Mutations in a minibinder against the copper chaperone PCu(A)C

Target, PCu(A)C from Burkholderiaceae, possibly a single domain of the protein: MKSTLAVERGWARWLPSERPAAAYMILENRGAQSVDLISASSPDYAHVSVHQSVVQDGKSKMVRVRRLTVPAHGEVGLMPGGYHLMLEQARRKIAPGNTIKIELHFSDSTTLETELPVRPPASN

Starting minibinder, 65 residues: PSYNFKSIQDMIDRHREVIRELVDYARREGLSEKEIWDRVFFVVAEMYGFPLSVIKRVIDEELAR

This is the structural model for those sequences.
Amino acid sequence: MKSTLAVERGWARWLPSERPAAAYMILENRGAQSVDLISASSPDYAHVSVHQSVVQDGKSKMVRVRRLTVPAHGEVGLMPGGYHLMLEQARRKIAPGNTIKIELHFSDSTTLETELPVRPPASN
Amino acid sequence: PSYNFKSIQDMIDRHREVIRELVDYARREGLSEKEIWDRVFFVVAEMYGFPLSVIKRVIDEELAR
């Protein structure tokens, strides 16, 4: 039995000086039921969380997202300027050109594992 | 992550630390000043809860040095 959930076009933005990194991807759901991304983890980072970047009153903000819905027969993008994973406290040296592993945990108990290329700060 | 600032100057200094490192990295990568401005602004606005006007001002200052 193959999962109806898939990761496409994933990558991670690296920042220098051990600053938090970000991860981006498209989550696809070919199934007949919507599912929510409820948590994420990595063997490469101590903390992984889902955030949404928003601009309010001329100030940027990050809002923690506890559940991110992937619609039935649809997709949701974690894209620069929108939703993203925050990756904090790297467990090893990680730099552009490396890969990292991310585990995604969904409301239907599905777990997806994906490997993401790590890119320089100015990537898009 | 958000920052807790002790004063307006402390806020500016903290913005400068991040922005300078990013500008310096992008210069070492060989990006043009226009590319550096656009990309550093985008990254800082996305990853940090800074006022946008402060981000713009500090990037301008760092590129002019």

The site spans strands and loops of the target. Binder helix 1 lies along target W14, P16, S17, R19 and P121, while helix 2 crosses target R13, L15, A22, Y24, P80 and M86. The next binder loop and the start of helix 3 run beside target G58 and S60.

All structures and binding outcomes here are predictions, with no measured affinities to support them. Each mutant is made from, and compared with, the best design so far, called the template. Mutations are always in the binder.

What does Y25V, in helix 1, do to binding?

Prediction: Computed binding goes down. The tyrosine rests against target W14, P120 and P121, whereas valine reaches only P121. Binder E29 picks up P120, but binder M47 loses target A21. A flat aromatic ring probably covers this tryptophan and proline surface better than a short, branched side chain can.

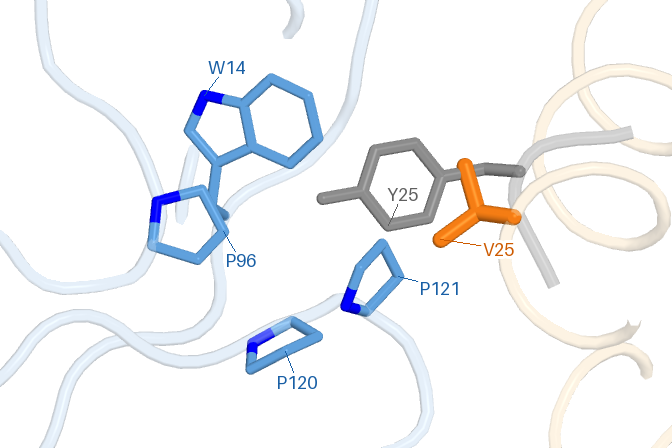
Y25V is shown with target W14, P96, P120 and P121, with the old side chain in gray, the new one in orange and target residues in blue. Dashes in these pictures mark polar contacts in a single prediction; the text follows the consensus of the predictions, so the two can differ.

How does the binder fare with L52D, in helix 3?

Prediction: The mutation is predicted to be deleterious. Leucine sits against target V55 and G58 and shares a backbone hydrogen bond with G58; aspartate only grazes target S60. Binder A45, Y48 and F50 also lose hydrogen bonds to S60, suggesting that the leucine holds the neighboring loop in place.

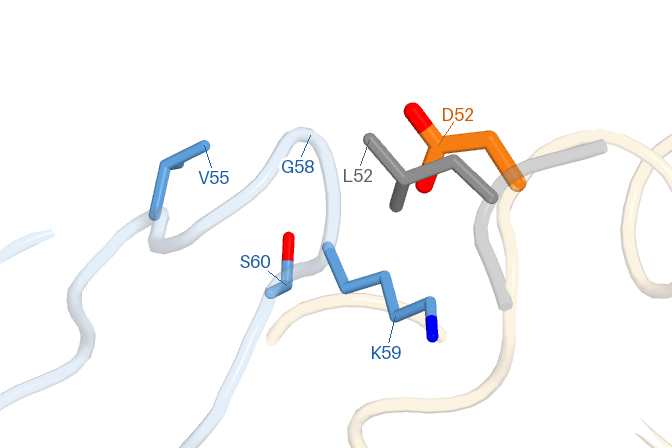
L52D is shown with target V55, G58, K59 and S60.

What follows from V18Q, in helix 1?

Prediction: The result is a large predicted loss. Valine lies against target R19, and with glutamine the binder cannot be placed reliably. A compact nonpolar group may suit the hydrocarbon stem of the arginine better than a longer, polar amide does.

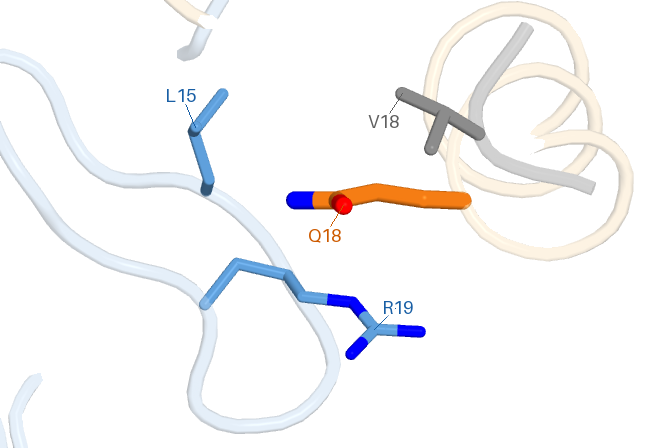
V18Q appears beside target L15 and R19.

What is the effect of V43D, in helix 2?

Prediction: It is predicted to be very harmful. Valine contacts target R13, and the mutant has no dependable binding geometry. Although aspartate could in principle pair with arginine, the cost of stripping water from a charge inside the interface probably outweighs that attraction.

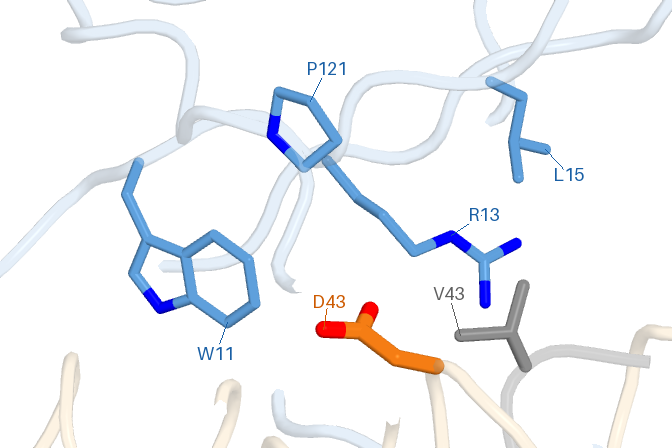
V43D is drawn with target W11, R13, L15 and P121.

What happens when E46K, in helix 2, is combined with Y48L in the following loop?

Prediction: Computed binding goes down sharply. In the template, E46 hydrogen bonds to target Y24, S53 and G81 and leans on P80, while the backbone of binder Y48 bonds to target S60. No convincing complex emerges for the mutant. Reversing the charge in this polar network is a plausible cause, but the two mutations cannot be separated.

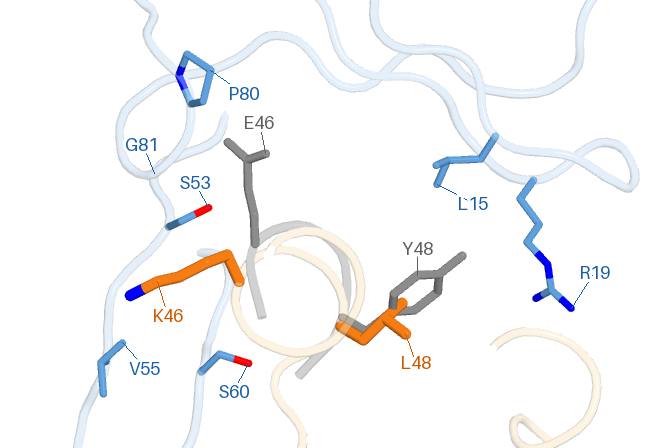
E46K and Y48L are laid onto the template's pose, with target L15, R19, S53, V55, S60, P80 and G81.

How does M47Y, in helix 2, compare with the template?

Prediction: The predicted effect is negative. Methionine nestles among target L15, A21, A22 and M86, while tyrosine leaves the binder's placement uncertain. This nonpolar patch probably accommodates a flexible, hydrophobic chain more readily than a rigid ring with a polar tip.

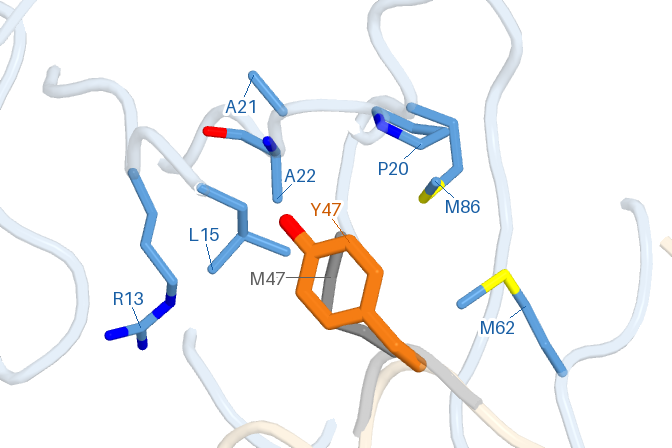
M47Y is shown amid target residues including L15, A21, A22 and M86.

What does E21Q, in helix 1, bring?

Prediction: It brings a predicted loss. Glutamate forms a hydrogen bond with target S17 and a salt bridge with target R19. Glutamine hydrogen bonds to both and touches P16, but has no charge for the salt bridge, which likely accounts for the decline. Binder L22 also loses target P16, and binder M47 loses target A21.

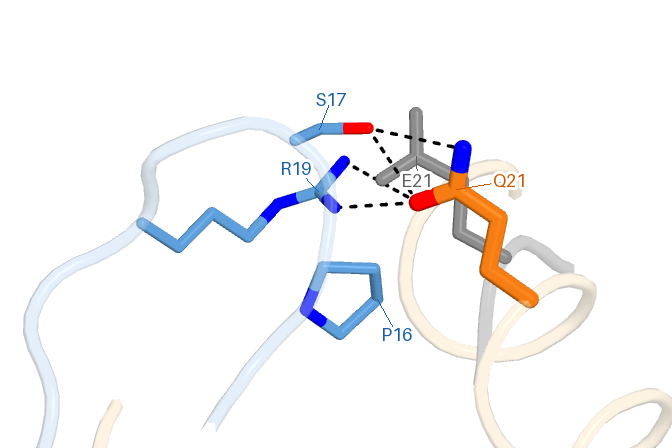
E21Q appears with target P16, S17 and R19.

What comes of pairing L22F, in helix 1, with E46S?

Prediction: The pair is predicted to be strongly deleterious. Binder L22 fits against target P16 and P121 in the template, and the mutant finds no reliable position. Phenylalanine may crowd those prolines, and serine is probably too short to replace the glutamate's side-chain hydrogen bonds. Either or both could be responsible.

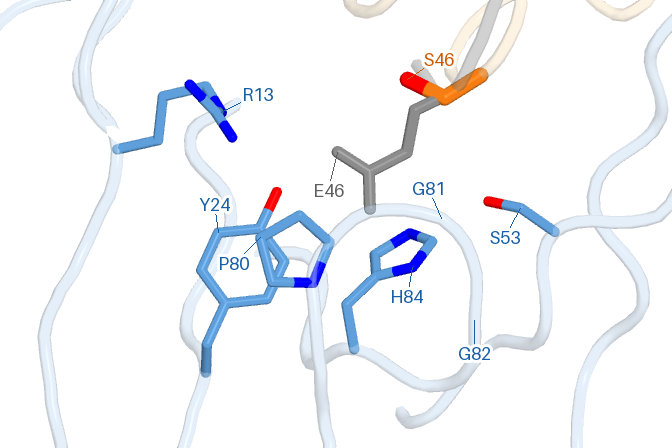
E46S is laid onto the template's pose, with target residues including Y24, S53, P80 and G81.

How does the binder respond to E21W?

Prediction: The predicted effect is strongly negative. The glutamate's links to target S17 and R19 give way to a complex too uncertain to interpret. Tryptophan removes the charge, as glutamine does, but also adds bulk and offers less hydrogen bonding, which may explain the greater damage.

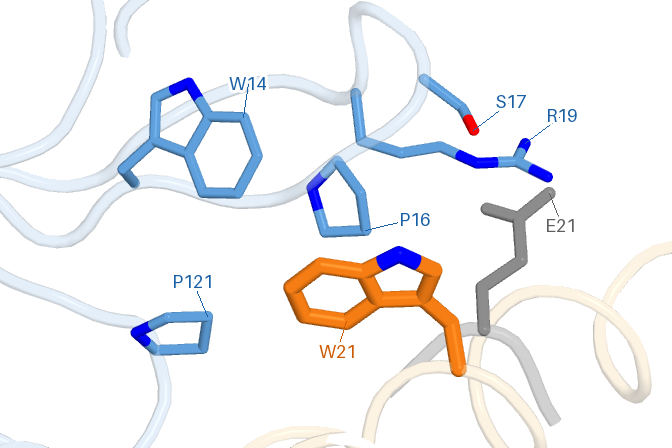
E21W is drawn with target W14, P16, S17, R19 and P121.

What does the charge reversal R39E do in helix 2?

Prediction: It is predicted to be harmful. Arginine contacts target A122 and N124, hydrogen bonding to N124 and to the backbone of A122. With glutamate the binding mode is unresolved. An acid cannot donate those bonds and may be repelled by nearby carbonyl oxygens.

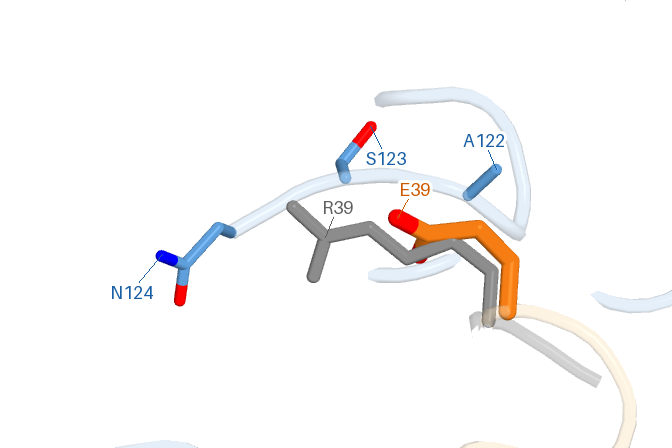
R39E is shown beside target A122, S123 and N124.

What is the effect of G49D, in the loop after helix 2?

Prediction: Computed binding goes up. Glycine only brushes target K59 and S60, whereas aspartate rests against target K61 and hydrogen bonds to the backbone of M62. Binder L52 also gains contact with target K59. The added side chain seems to extend the loop's hold along this lysine-bearing strand. This mutant becomes the template.

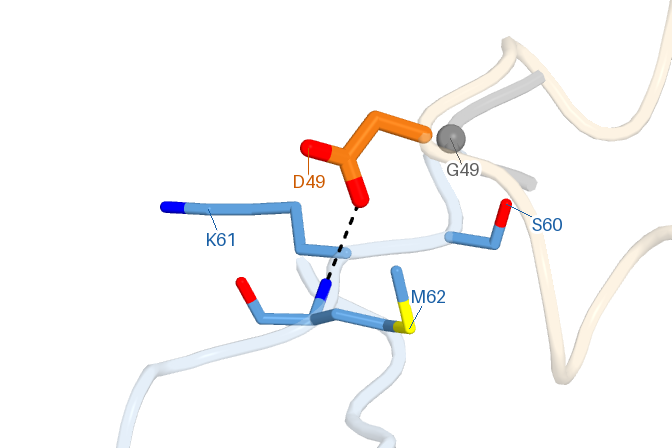
G49D appears with target S60, K61 and M62.

What does P1M do at the binder's N terminus?

Prediction: It is predicted to be neutral. Neither proline nor methionine keeps a steady contact with the target in this comparison, consistent with the lack of change. The template retains proline.

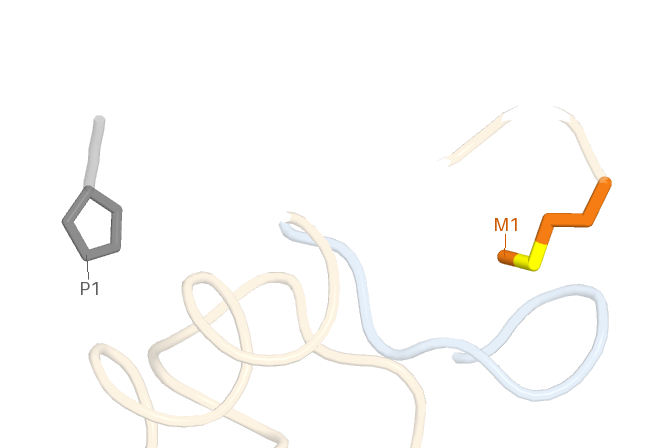
P1M is shown with the old binder laid onto the new pose and no target residue near enough to draw.

How do V43E and the loop mutation F50Q fare together?

Prediction: They give a large predicted loss. In the template, V43 touches target R13 and F50 bonds through its backbone to target S60; the mutant has no trustworthy placement. The result echoes V43D and suggests that position 43 rejects acids, although F50Q may contribute.

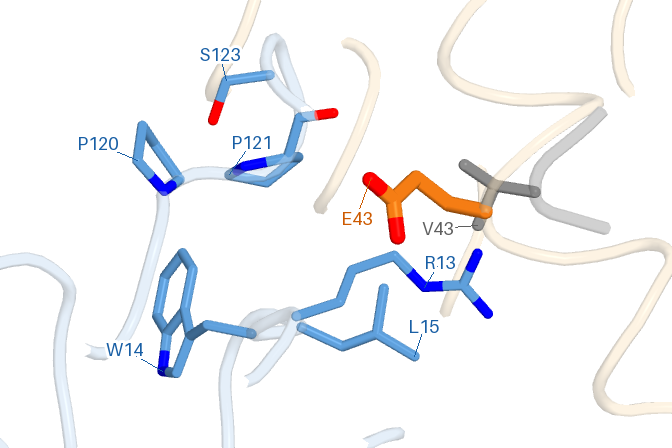
V43E is drawn with target R13, W14, L15, P120, P121 and S123.

What happens with R39S?

Prediction: The mutation is predicted to be strongly beneficial. Serine still touches target A122 but gives up the arginine's hydrogen bond to its backbone. Elsewhere, binder E17 gains a salt bridge with target R19, and binder V43 reaches target L15. Given the result for R39E, a small, uncharged residue may let the helices settle better than a longer one of either charge. S39 joins D49 in the template.

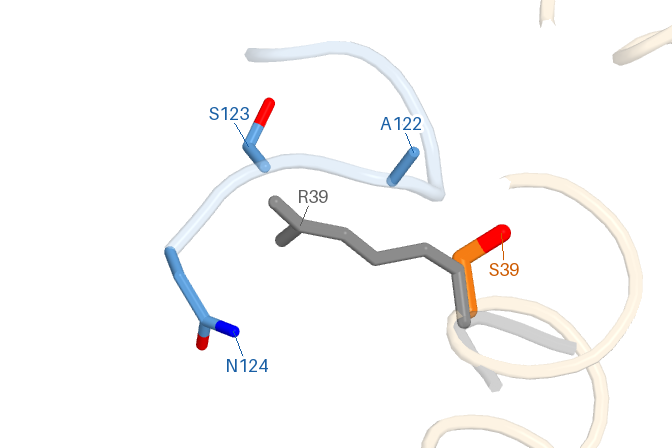
R39S is shown beside target A122, S123 and N124.

What follows when A26N, in helix 1, accompanies F50V?

Prediction: The predicted effect is positive. Alanine has no lasting target contact, and asparagine just skims target P121 and A122. Valine keeps the phenylalanine's backbone hydrogen bonds to target S60, so those need no aromatic ring. Meanwhile, binder E17 loses its salt bridge to target R19, and binder L52 loses target K59. The contacts do not explain the gain, and neither mutation can be credited alone. Both are carried forward.

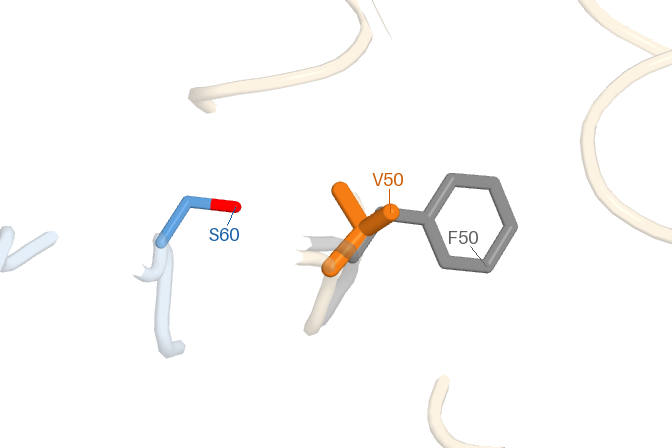
F50V appears next to target S60.

What do F42D and M47K, both in helix 2, do together?

Prediction: Computed binding goes down. Phenylalanine covers target P80 and G81, while aspartate makes no steady contact. Lysine keeps target L15 and hydrogen bonds to the backbone of P20, but lacks the methionine's contacts with A21, A22 and M86. Among other shifts, binder E46 loses a salt bridge that it makes with target R13 in the template. Both mutations put charge on nonpolar surface, a likely cost whose division between them is unknown.

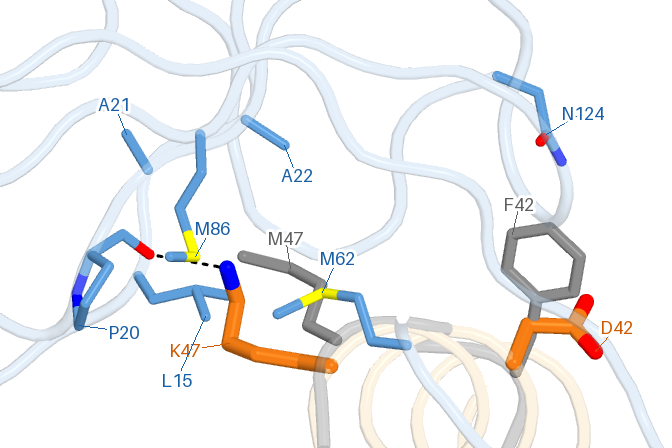
M47K and F42D are shown with target residues including L15, P20, A21, A22 and M86.

How does the helix 2 pair F42L and V44D compare with the template?

Prediction: The combination is predicted to be deleterious. Leucine keeps target P80 but not G81, and aspartate loses the valine's faint contact with target S60. Binder E46 gains target H84 but loses its salt bridge to R13 and its backbone bond to S53, while binder M47 trades target A21 for P20. Helix 2 may sit less well because of the missing ring, the new charge or both.

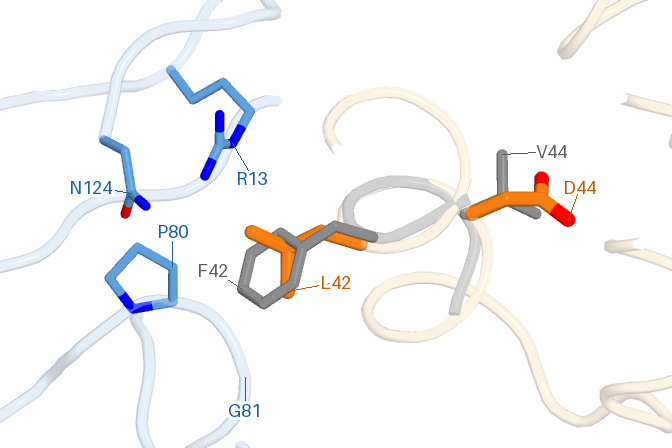
F42L and V44D are drawn with target R13, P80, G81 and N124.

What does R14F, in helix 1, bring?

Prediction: It yields a predicted gain. Arginine has no consistent target contact, phenylalanine lightly touches target R19, and binder P1 gains contact with target M86. Removing a positive charge near R19 may help, though such light contacts explain little. F14 enters the template.

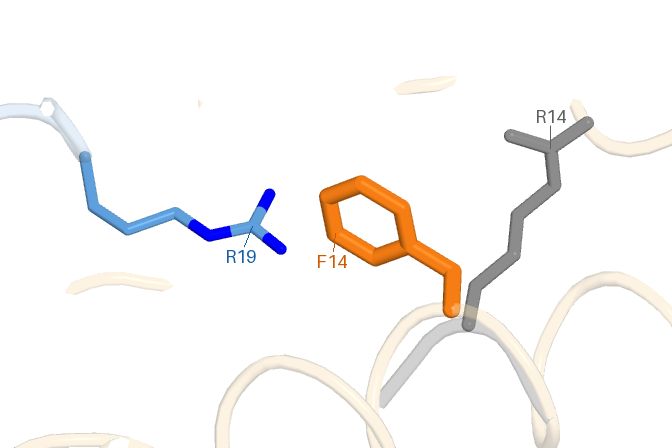
R14F appears beside target R19.

What is the effect of V44L?

Prediction: It is predicted to be harmless, with no clear benefit. Valine and leucine both merely graze target S60. Binder F42 gains target R13, while binder A45 loses its hydrogen bond to target S60 and binder L52 no longer rests on that serine. These shifts may offset one another, and the template keeps valine.

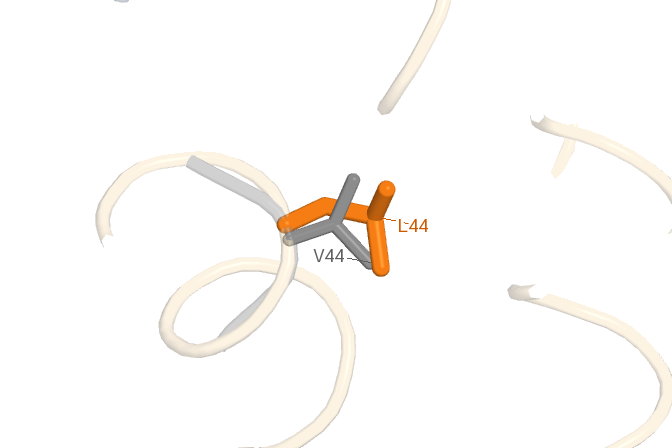
V44L is shown with no target residue close enough to draw.

The best design overall carries R14F, A26N, R39S, G49D and F50V. Its computed binding is far better than that of the starting design, and its interface is modelled with confidence.

Its sequence: PSYNFKSIQDMIDFHREVIRELVDYNRREGLSEKEIWDSVFFVVAEMYDVPLSVIKRVIDEELAR

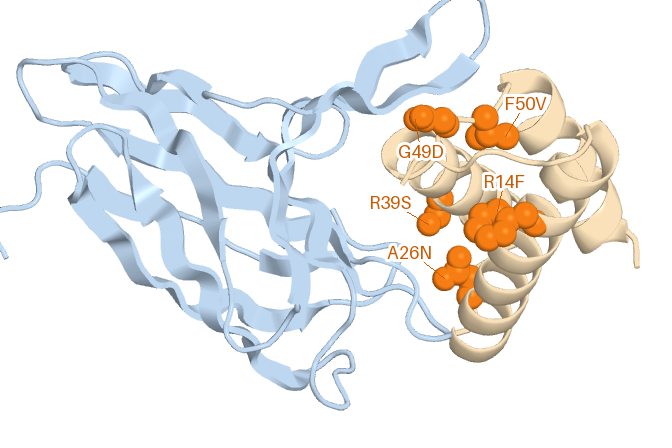
The final complex is shown with the target in pale blue, the binder in pale orange and the side chains that differ from the start as orange spheres.

On binder helix 1, the predictions favor a compact nonpolar residue at position 18 and an acid at 21, both facing target R19, with an aromatic ring at 25 against target W14 and P121. Phenylalanine is preferred to arginine at 14. On helix 2 they favor a small, uncharged residue at 39 beside target A122, valine at 43 against target R13 and L15, and flexible methionine at 47 on the patch around target A22 and M86. Binder L22 and F42 cover target prolines, and binder E46 links target R13, Y24 and G81, although the case for keeping these three rests on double mutants.

In the following loop, the predictions favor preserving the backbone hydrogen bonds to target S60, with aspartate at 49 reaching target K61 and M62, and nonpolar leucine at 52 holding helix 3 against target G58. Binder N26 and V50 are supported only as a pair. The changes to avoid, as modelled, are acids at 39, 43 or 52, a longer polar residue at 18, loss of the charge at 21 or the ring at 25, tyrosine at 47, and charges at 42 and 47 together.